# Fitting a minibinder to a mixed surface on CcmA

An exposed aromatic patch rewards a binder that covers it, but charged neighbours complicate the job, because any polar group stripped of water needs a new partner. The chosen site on CcmA, the ATP-binding protein of a Sphingomonas heme ABC exporter, posed this problem for a 69-residue minibinder. Every structure and outcome here came from computer prediction, and none was measured at the bench.

Target sequence: MLFSGVSFDLQSGDAAVVTGPNGVGKSSLIRIAASLLAPFEGSVTCDTAQALLTEASALDPDRTLIAALRFWAALDDKPVANTRIARALSALDLNALADIPVRLLSTGQRRRASIARVAASGAPVWLLDEPANGLDTVSIARLETLIAEHRATGGIALVATHLPLAIPHAQEIAL

Starting binder: QPLSPEQREAIREFAEALKRAGGGLLIRARPSDDPDEESYIVIAPDGDEERMTAADLEILRVHLLPLLR

Backbone model:
């Protein structure tokens, strides 16, 4: 058992930050919230769409960045997918890389691209596992702005991080 | 790392659930001689394809969960 006694409720505009050392169970909590892992005891409810960020990029390395993002955006019925993609690329400073095959992106560029996939999803709930890993200082600031903008429209963020992130008024879940 | 039996079953169940949903999205195992390189092809209704690892499929499942309910 990695942890017990964890309970929280997030409503429109809320964020929670899961903290603790690597290996303590932060990723397991994200996976339980995503319904990818059953809790030993307790329950999870989420009646709205979710987007998940993990260490996996979920972007086909042989496709251009824009083609990979379009594949994901086309999987749902949410409107204005091309507008969401364009905004995500601009927010993460990826416009110049749109036509580059994913395999040619640097580790940091690929991390920003994975965040763009989540931002373009239109999902009200973001489940972010170590989103700041692999980002430089400027890109961390961009991530913080994206989360703030998401919350301002009523979005929810559950963020697992061992790195400092400025997420105002977030519930802290210390593991 | 080879997938556990639980992971393989979860992928099989997900692929069958997608098939039952009838939206035209399909998951096919990608042939590989290397057990550490298990990967999949996700085929969209328009025929577009995306290569995904097992970890990528977990992300896909979360993305598609409302369509599977």
């Amino acid at each position: 058992m990695l942890f017990s006694g964890v309970s929280f409720d997030l409503q429109s505009g809320d964020a929670a930050v899961v903290t603790g050392p690597n290996g303590v169970g932060k990723s397991s909590l994200i996976r339980i919230a995503a319904s990818l892992l059953a809790p030993f005891e307790g329950s999870v409810t989420c009646d709205t769409a979710q987007a998940l960020l993990t260490e996996a990029s979920a972007l086909d390395p042989d496709r251009t960045l824009i083609a990979a993002l379009r594949f994901w955006a086309a999987l749902d019925d949410k409107p204005v997918a091309n507008t969401r993609i364009a905004r995500a690329l601009s927010a993460l400073d990826l416009n110049a890389l749109a036509d580059i095959p994913v395999r040619l992106l640097s580790t940091g560029q690929r991390r920003r691209a994975s965040i763009a996939r989540v931002a373009a999803s239109g999902a009200p709930v973001w489940l972010l596992d170590e989103p700041a890993n692999g980002l430089d200082t400027v890109s961390i600031a961009r991530l913080e702005t994206l989360i703030a903008e998401h919350r301002a429209t009523g979005g929810i963020a559950l963020v697992a991080t061992h790195l400092p992130l400025a997420i105002p008024h977030a519930q802290e879940i210390a593991l | 790392q080879p997938l556990s039996p639980e992971q393989r079953e979860a992928i099989r169940e997900f692929a069958e659930a997608l098939k039952r949903a009838g939206g035209g999205l399909l998951i096919r195992a990608r042939p590989s001689d290397d057990p550490d390189e298990e990967s999949y092809i996700v085929i969209a209704p328009d025929g577009d394809e995306e290569r995904m690892t097992a970890a990528d499929l977990e992300i896909l499942r979360v993305h598609l969960l409302p369509l599977l309910r």

In the starting model, the binder's third strand ran along the target's D60–R63 loop and against target F71. Its second helix lay over target L36, L52, W72 and L75. Each candidate was built on the running best, and mutations always refer to the binder.

## E50H and I59F

Binder E50 touched target D60 and F71 and paired with R63, while binder I59 nestled among target L52, A56, A58 and W72. Versus the running best, this candidate was predicted to bind far worse. No reliable binding mode emerged. Phenylalanine may have crowded the hydrophobic pocket, though the lost acid could also have mattered.

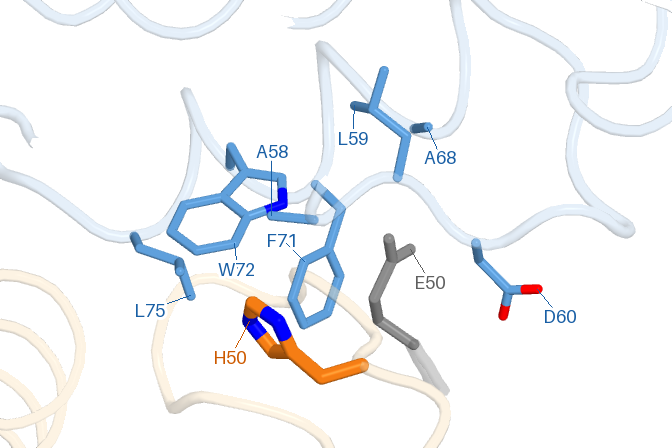
E50H overlaid on the earlier pose near target D60 and F71, with the old side chain gray, the new one orange and target residues blue. Each close-up shows one of several predicted models, with close polar atoms joined by dashes; some don't hold up in repeat predictions, and the text doesn't count them.

## D48T and R69Q

Binder D48 formed a salt bridge with target R63 and leaned on F71; binder R69 grazed target C46 and D47. The predicted outcome was essentially no change in affinity, and the starting design stayed. T48 only brushed its partners and Q69 had none, suggesting that the salt bridge was dispensable. Exposed ion pairs often add little, since water competes for both charges.

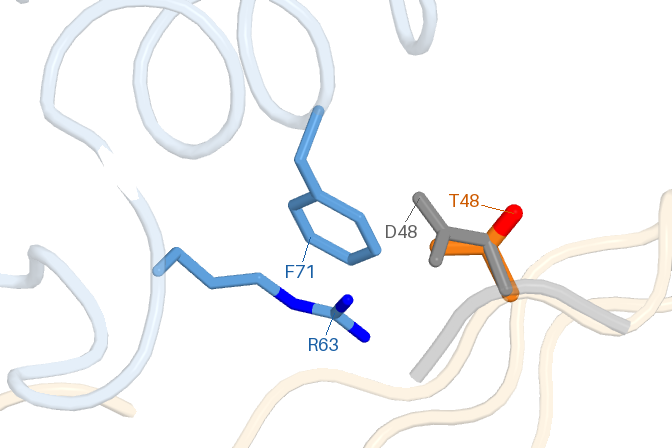
D48T beside target R63 and F71.

## R51K and I59Y

Binder R51 made a backbone hydrogen bond to target D60, touched P61 and paired with D62, while binder I59 filled the pocket beside target W72. With these mutations, predicted binding suffered greatly. The model could not place the binder with confidence. Lysine preserved the charge, so suspicion fell on the bulky tyrosine, although neither mutation was tested alone.

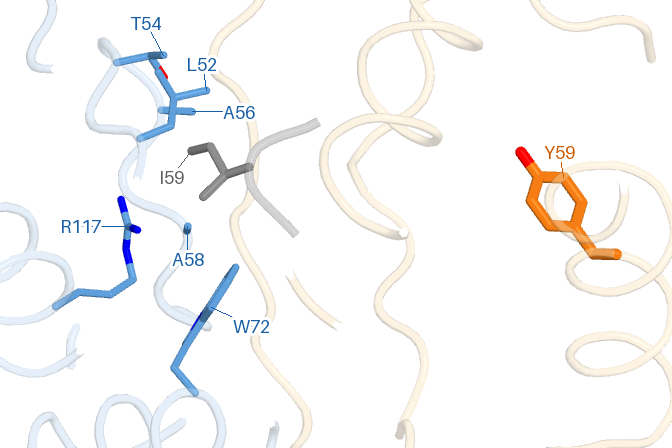
I59Y overlaid on the earlier pose among target L52, A58 and W72.

## E9Q and L25I

Binder E9, in the first helix, had no steady target contact, and binder L25, in a loop, rested on target L75. Under this pair, predicted affinity moved upward, and the candidate became the running best.

Q9 remained free of the target and I25 still touched L75. Elsewhere, binder A44 gained contact with target F71, while binder E50 lost both its close approach to the like-charged target D60 and its salt bridge with R63. A subtle reseating may have helped, but the contacts did not reveal which mutation was responsible.

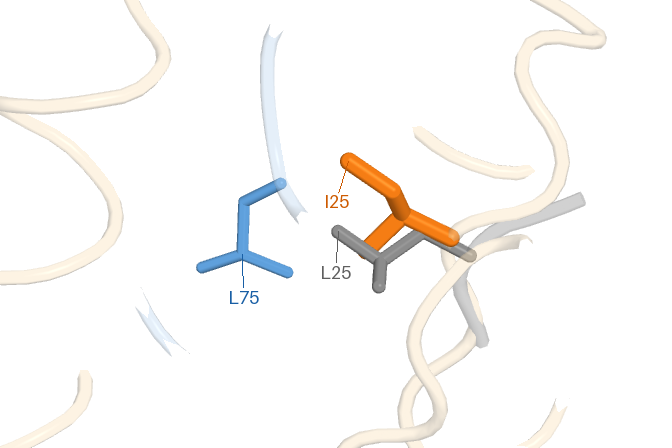
L25I against target L75.

## V42A and R51H

Binder V42, on the second strand, touched target F71, and binder R51 now formed salt bridges with both target D60 and D62. Versus the running best, the candidate was expected to bind far worse. A42 still reached F71 and H51 kept the backbone bond, but both salt bridges vanished, along with some contacts of binder D48 and E50. A short, mostly neutral histidine probably served this acidic loop poorly, and alanine offered less surface to the aromatic ring.

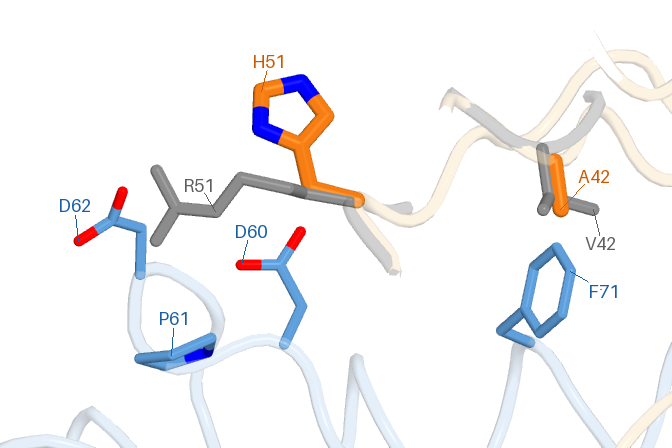
R51H and V42A near target D60, D62 and F71.

## D48N and E49Q

Binder D48 paired with target R63 and touched F71, while binder E49 hydrogen-bonded to R63 through its backbone. The prediction was about the same affinity, so neither mutation was kept. N48 made only glancing contacts and binder R51 lost its bridge to target D60, but Q49 retained the backbone bond. Main-chain bonds can survive a change of side chain, which probably explained the tolerance at 49.

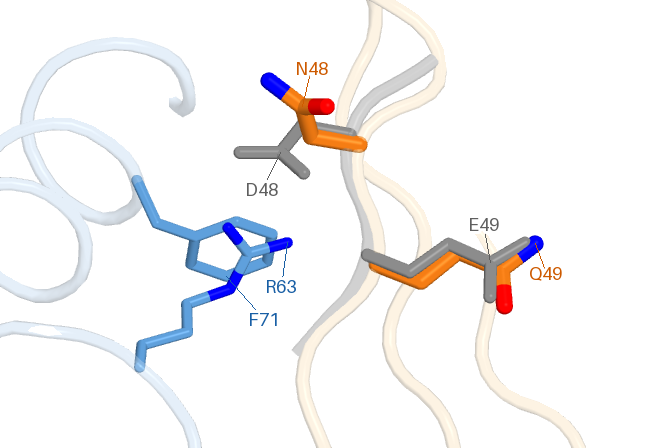
D48N and E49Q beside target R63 and F71.

## D46F, E50R, D56S and I59V

Binder D46 skimmed target A74, and binder E50 lay against target D60 and F71. In the second helix, binder D56 hydrogen-bonded to the backbone of target A58, and binder I59 occupied its pocket, now also reaching target R117. Modelled binding suffered severely, with no trustworthy pose. Valine could have underfilled the pocket and serine fallen short of its partner, but four simultaneous mutations left the cause open.

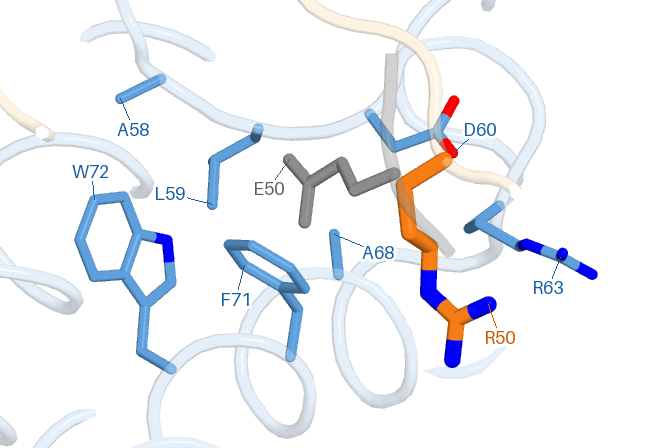
E50R near target D60, R63 and F71.

## E50K and I59T

Binder E50 hydrogen-bonded to the backbone of target D60 and touched F71; binder I59 met target L52, A56, A58, W72 and R117. Under these mutations, computed affinity moved sharply downward.

T59 reached only target A58 and W72. K50 stayed against D60 and F71 without the hydrogen bond, and binder R51 lost its backbone bond and both salt bridges. A smaller, polar residue in the pocket and a charge reversal on the strand may together have loosened the interface.

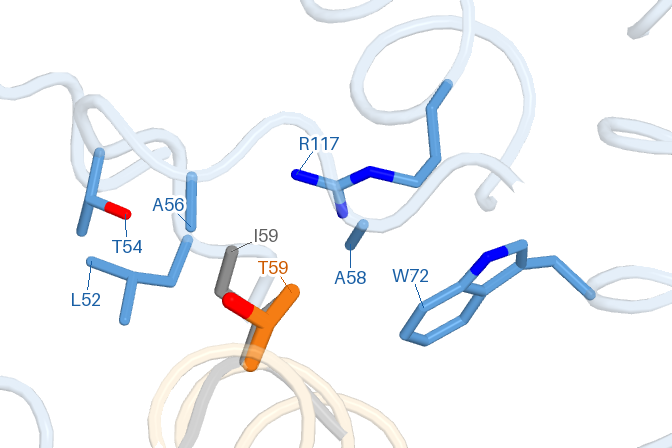
I59T among target L52, A56, A58 and W72.

## R51H, D56M, L64Y and P66I

Binder R51 engaged target D60 and D62, and binder D56 bonded to target A58. Binder L64 grazed target L75, and binder P66 rested on target A49. Versus the running best, the predicted binding was far worse, and no dependable complex formed. Methionine could not have replaced aspartate's hydrogen bond well, but R51H had already appeared in a large decline, so blame could not be assigned.

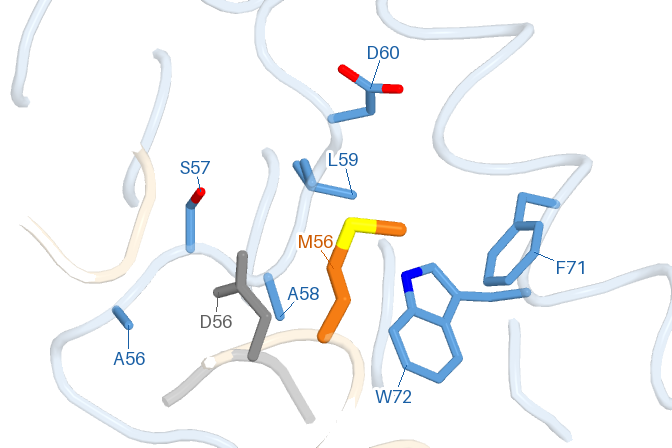
D56M near target A56, S57 and A58.

## A44K, D46Y, R51E and L64W

Binder A44 touched target F71, binder D46 and L64 lightly met target A74 and L75, respectively, and binder R51 paired with the target's acidic loop. The predicted outcome was a large loss of affinity. The binder's placement became uncertain. Glutamate would have faced two aspartates, a plausible source of repulsion, while the three enlarged side chains could have added crowding.

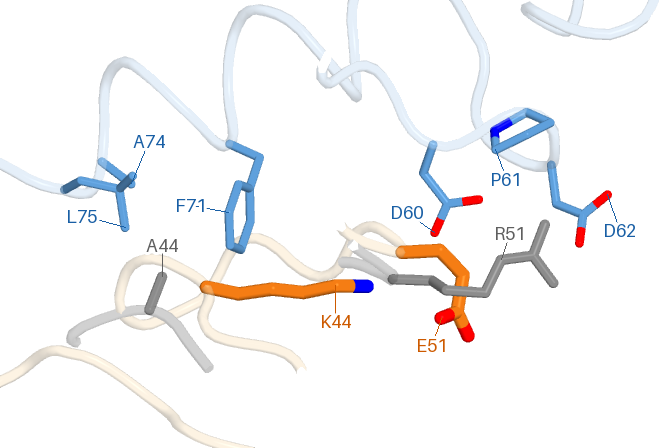
R51E and A44K overlaid on the earlier pose near target D60, D62 and F71.

## D46F and R61N

Binder D46 sat at the margin by target A74, and binder R61 hydrogen-bonded to the backbone of target S35. Here predicted binding suffered heavily, leaving no convincing pose. Every aromatic tried at 46 accompanied a steep decline, hinting that this loop disliked bulk, although R61N could have contributed.

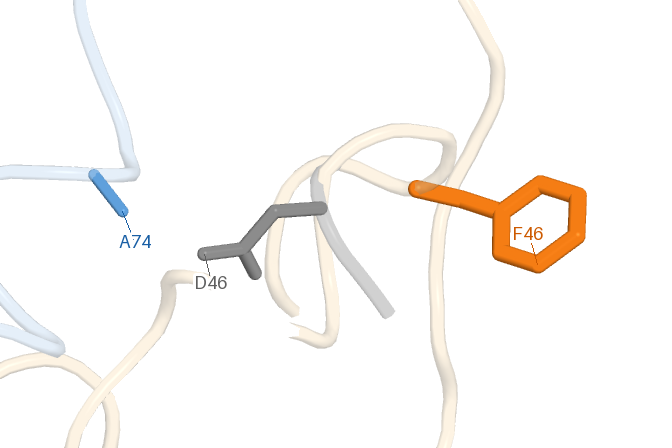
D46F overlaid on the earlier pose beside target A74.

## V62Q and H63N

Binder V62 lay against target L36, Q50 and L52. Binder H63 covered target W72 and L75 and hydrogen-bonded to D76. Under this pair, expected affinity moved far downward, and the model found no settled arrangement. Polar amides probably made poor substitutes for a valine and a ring on this largely hydrophobic face.

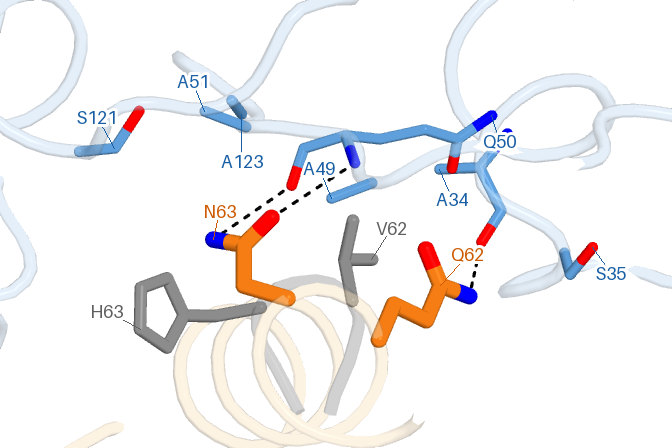
H63N and V62Q near target A34, Q50 and S121.

## E49D and E58D

Binder E49 made its backbone bond to target R63, while binder E58 paired with target R31 and touched L36. Versus the running best, the candidate was computed to bind far worse. It had no credible pose, despite unchanged charges. Aspartate may have been too short to reach R31, and it also tends to suit helices and strands less well than glutamate.

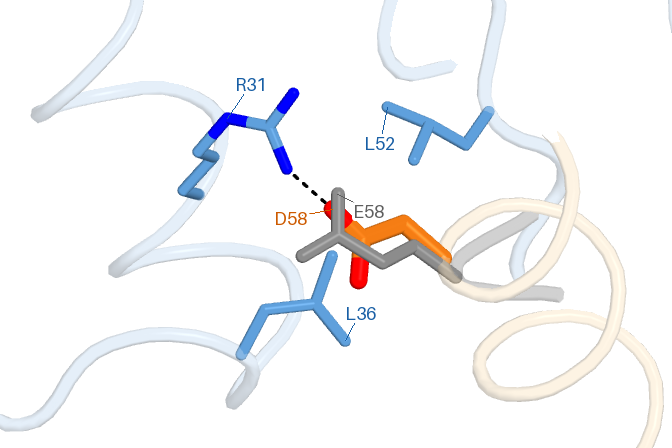
E58D near target R31, L36 and L52.

## R61F and H63Y

Binder R61 bonded to the backbone of target S35, and binder H63 met target W72, L75 and D76. The predicted outcome was no appreciable change in affinity, and the running best stood. F61 settled on target L36. Y63 left L75 but kept W72 and hydrogen-bonded to target D76, K78 and the backbone of S121. The new contacts may simply have offset the lost ones.

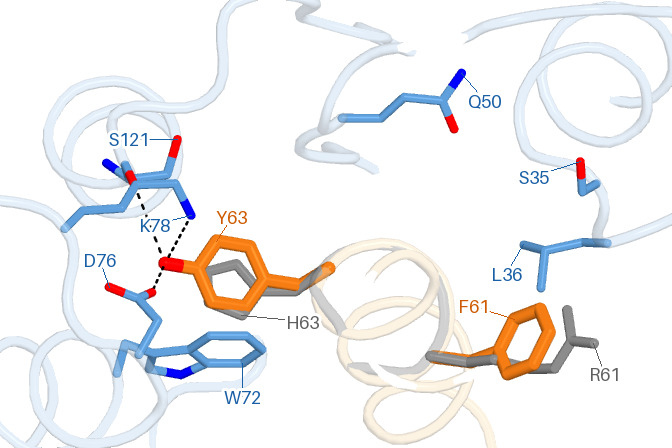
H63Y and R61F near target L36, W72, D76, K78 and S121.

## S39T, I43T, D46N and E50D

Binder S39 and I43 had no steady target contacts, binder D46 brushed target A74, and binder E50 touched target D60 and F71, bonding to the former's backbone. With this set, predicted binding improved, and all four mutations were carried forward.

Neither threonine engaged the target, and N46 still only brushed A74. D50 stayed against D60 and F71, but lost the hydrogen bond and sat close to D60's like charge. These contacts did not explain the gain, which may have arisen within the binder's own fold.

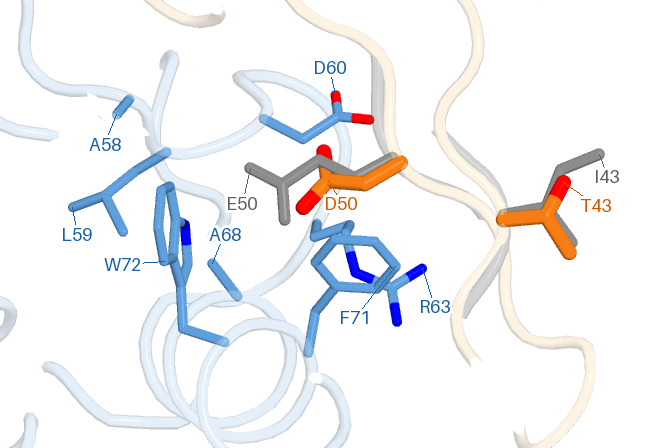
E50D and I43T, with target D60, R63 and F71.

## D48I, L60F, H63L and L65Q

Binder D48 met target R63 and F71, and binder L60 touched target W72. Binder H63 contacted target W72, L75 and D76, while binder L65 skimmed target S35. Under these mutations, modelled affinity moved downward.

F60 added contact with target L75 and Q65 bonded to the backbone of target A34. However, I48 made only faint contacts, L63 kept just W72, and binder I25 lost L75. Since other mutations at 48 had been tolerated, the missing bond to D76 or the rearrangement around L75 seemed likelier causes.

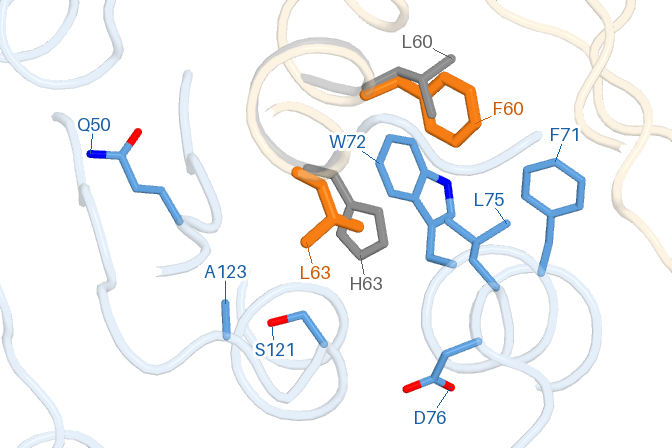
H63L and L60F near target W72, L75 and D76.

## V42Y and A44Y

Binder V42 and A44 both rested on target F71 from the second strand. Versus the running best, this candidate was predicted to bind far worse. No well-defined complex remained, probably because two tyrosines could not fit where small side chains had sat.

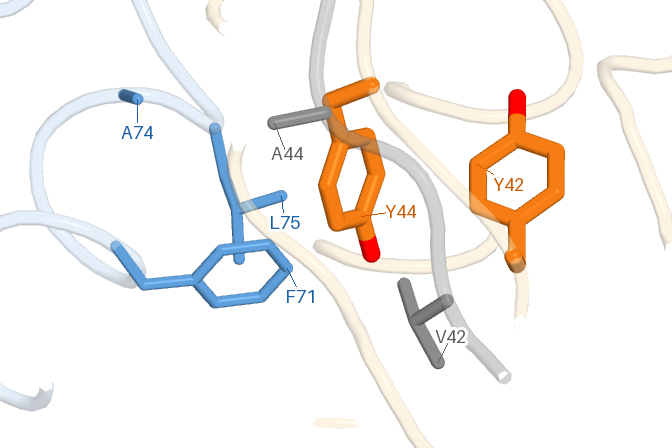
A44Y and V42Y overlaid on the earlier pose near target F71, A74 and L75.

## What this target wants from a binder

The best design overall carried E9Q, L25I, S39T, I43T, D46N and E50D. It had a confidently modelled interface and was predicted to bind far better than the start.

Final binder: QPLSPEQRQAIREFAEALKRAGGGILIRARPSDDPDEETYIVTAPNGDEDRMTAADLEILRVHLLPLLR

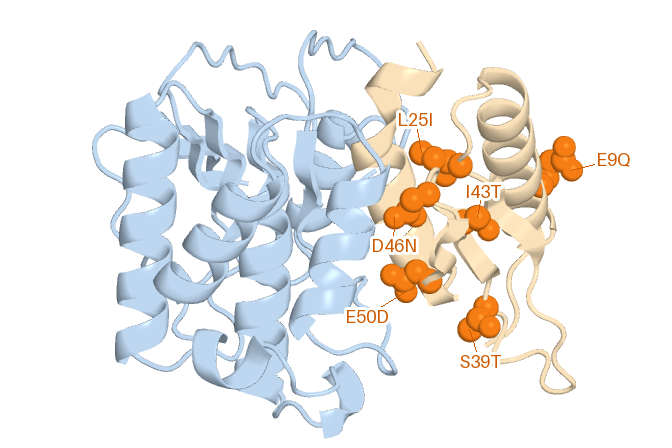
The final complex, with the target pale blue, the binder pale orange and the mutated side chains as orange spheres.

Because mutations always came in groups, these preferences remain inferences. The predictions favored close hydrophobic fit: small binder residues at 42 and 44 against target F71, isoleucine at 59 in the pocket by target L52 and W72, and valine at 62 over target L36. Binder I25, M52 and L60 completed the cover of target F71, W72 and L75.

Around that core, they favored binder R51 facing target D60 and D62, an acid at binder 50, binder D56 bonding to target A58, and binder E58 reaching target R31. Binder position 63 suited a ring able to hydrogen-bond to target D76, either histidine or tyrosine, while 48 and 69 appeared forgiving.

The predictions argued against aromatics at binder 42, 44, 46 and 59, smaller residues at 59, polar ones at 62, positive charge at 50, and replacing the arginine at 51.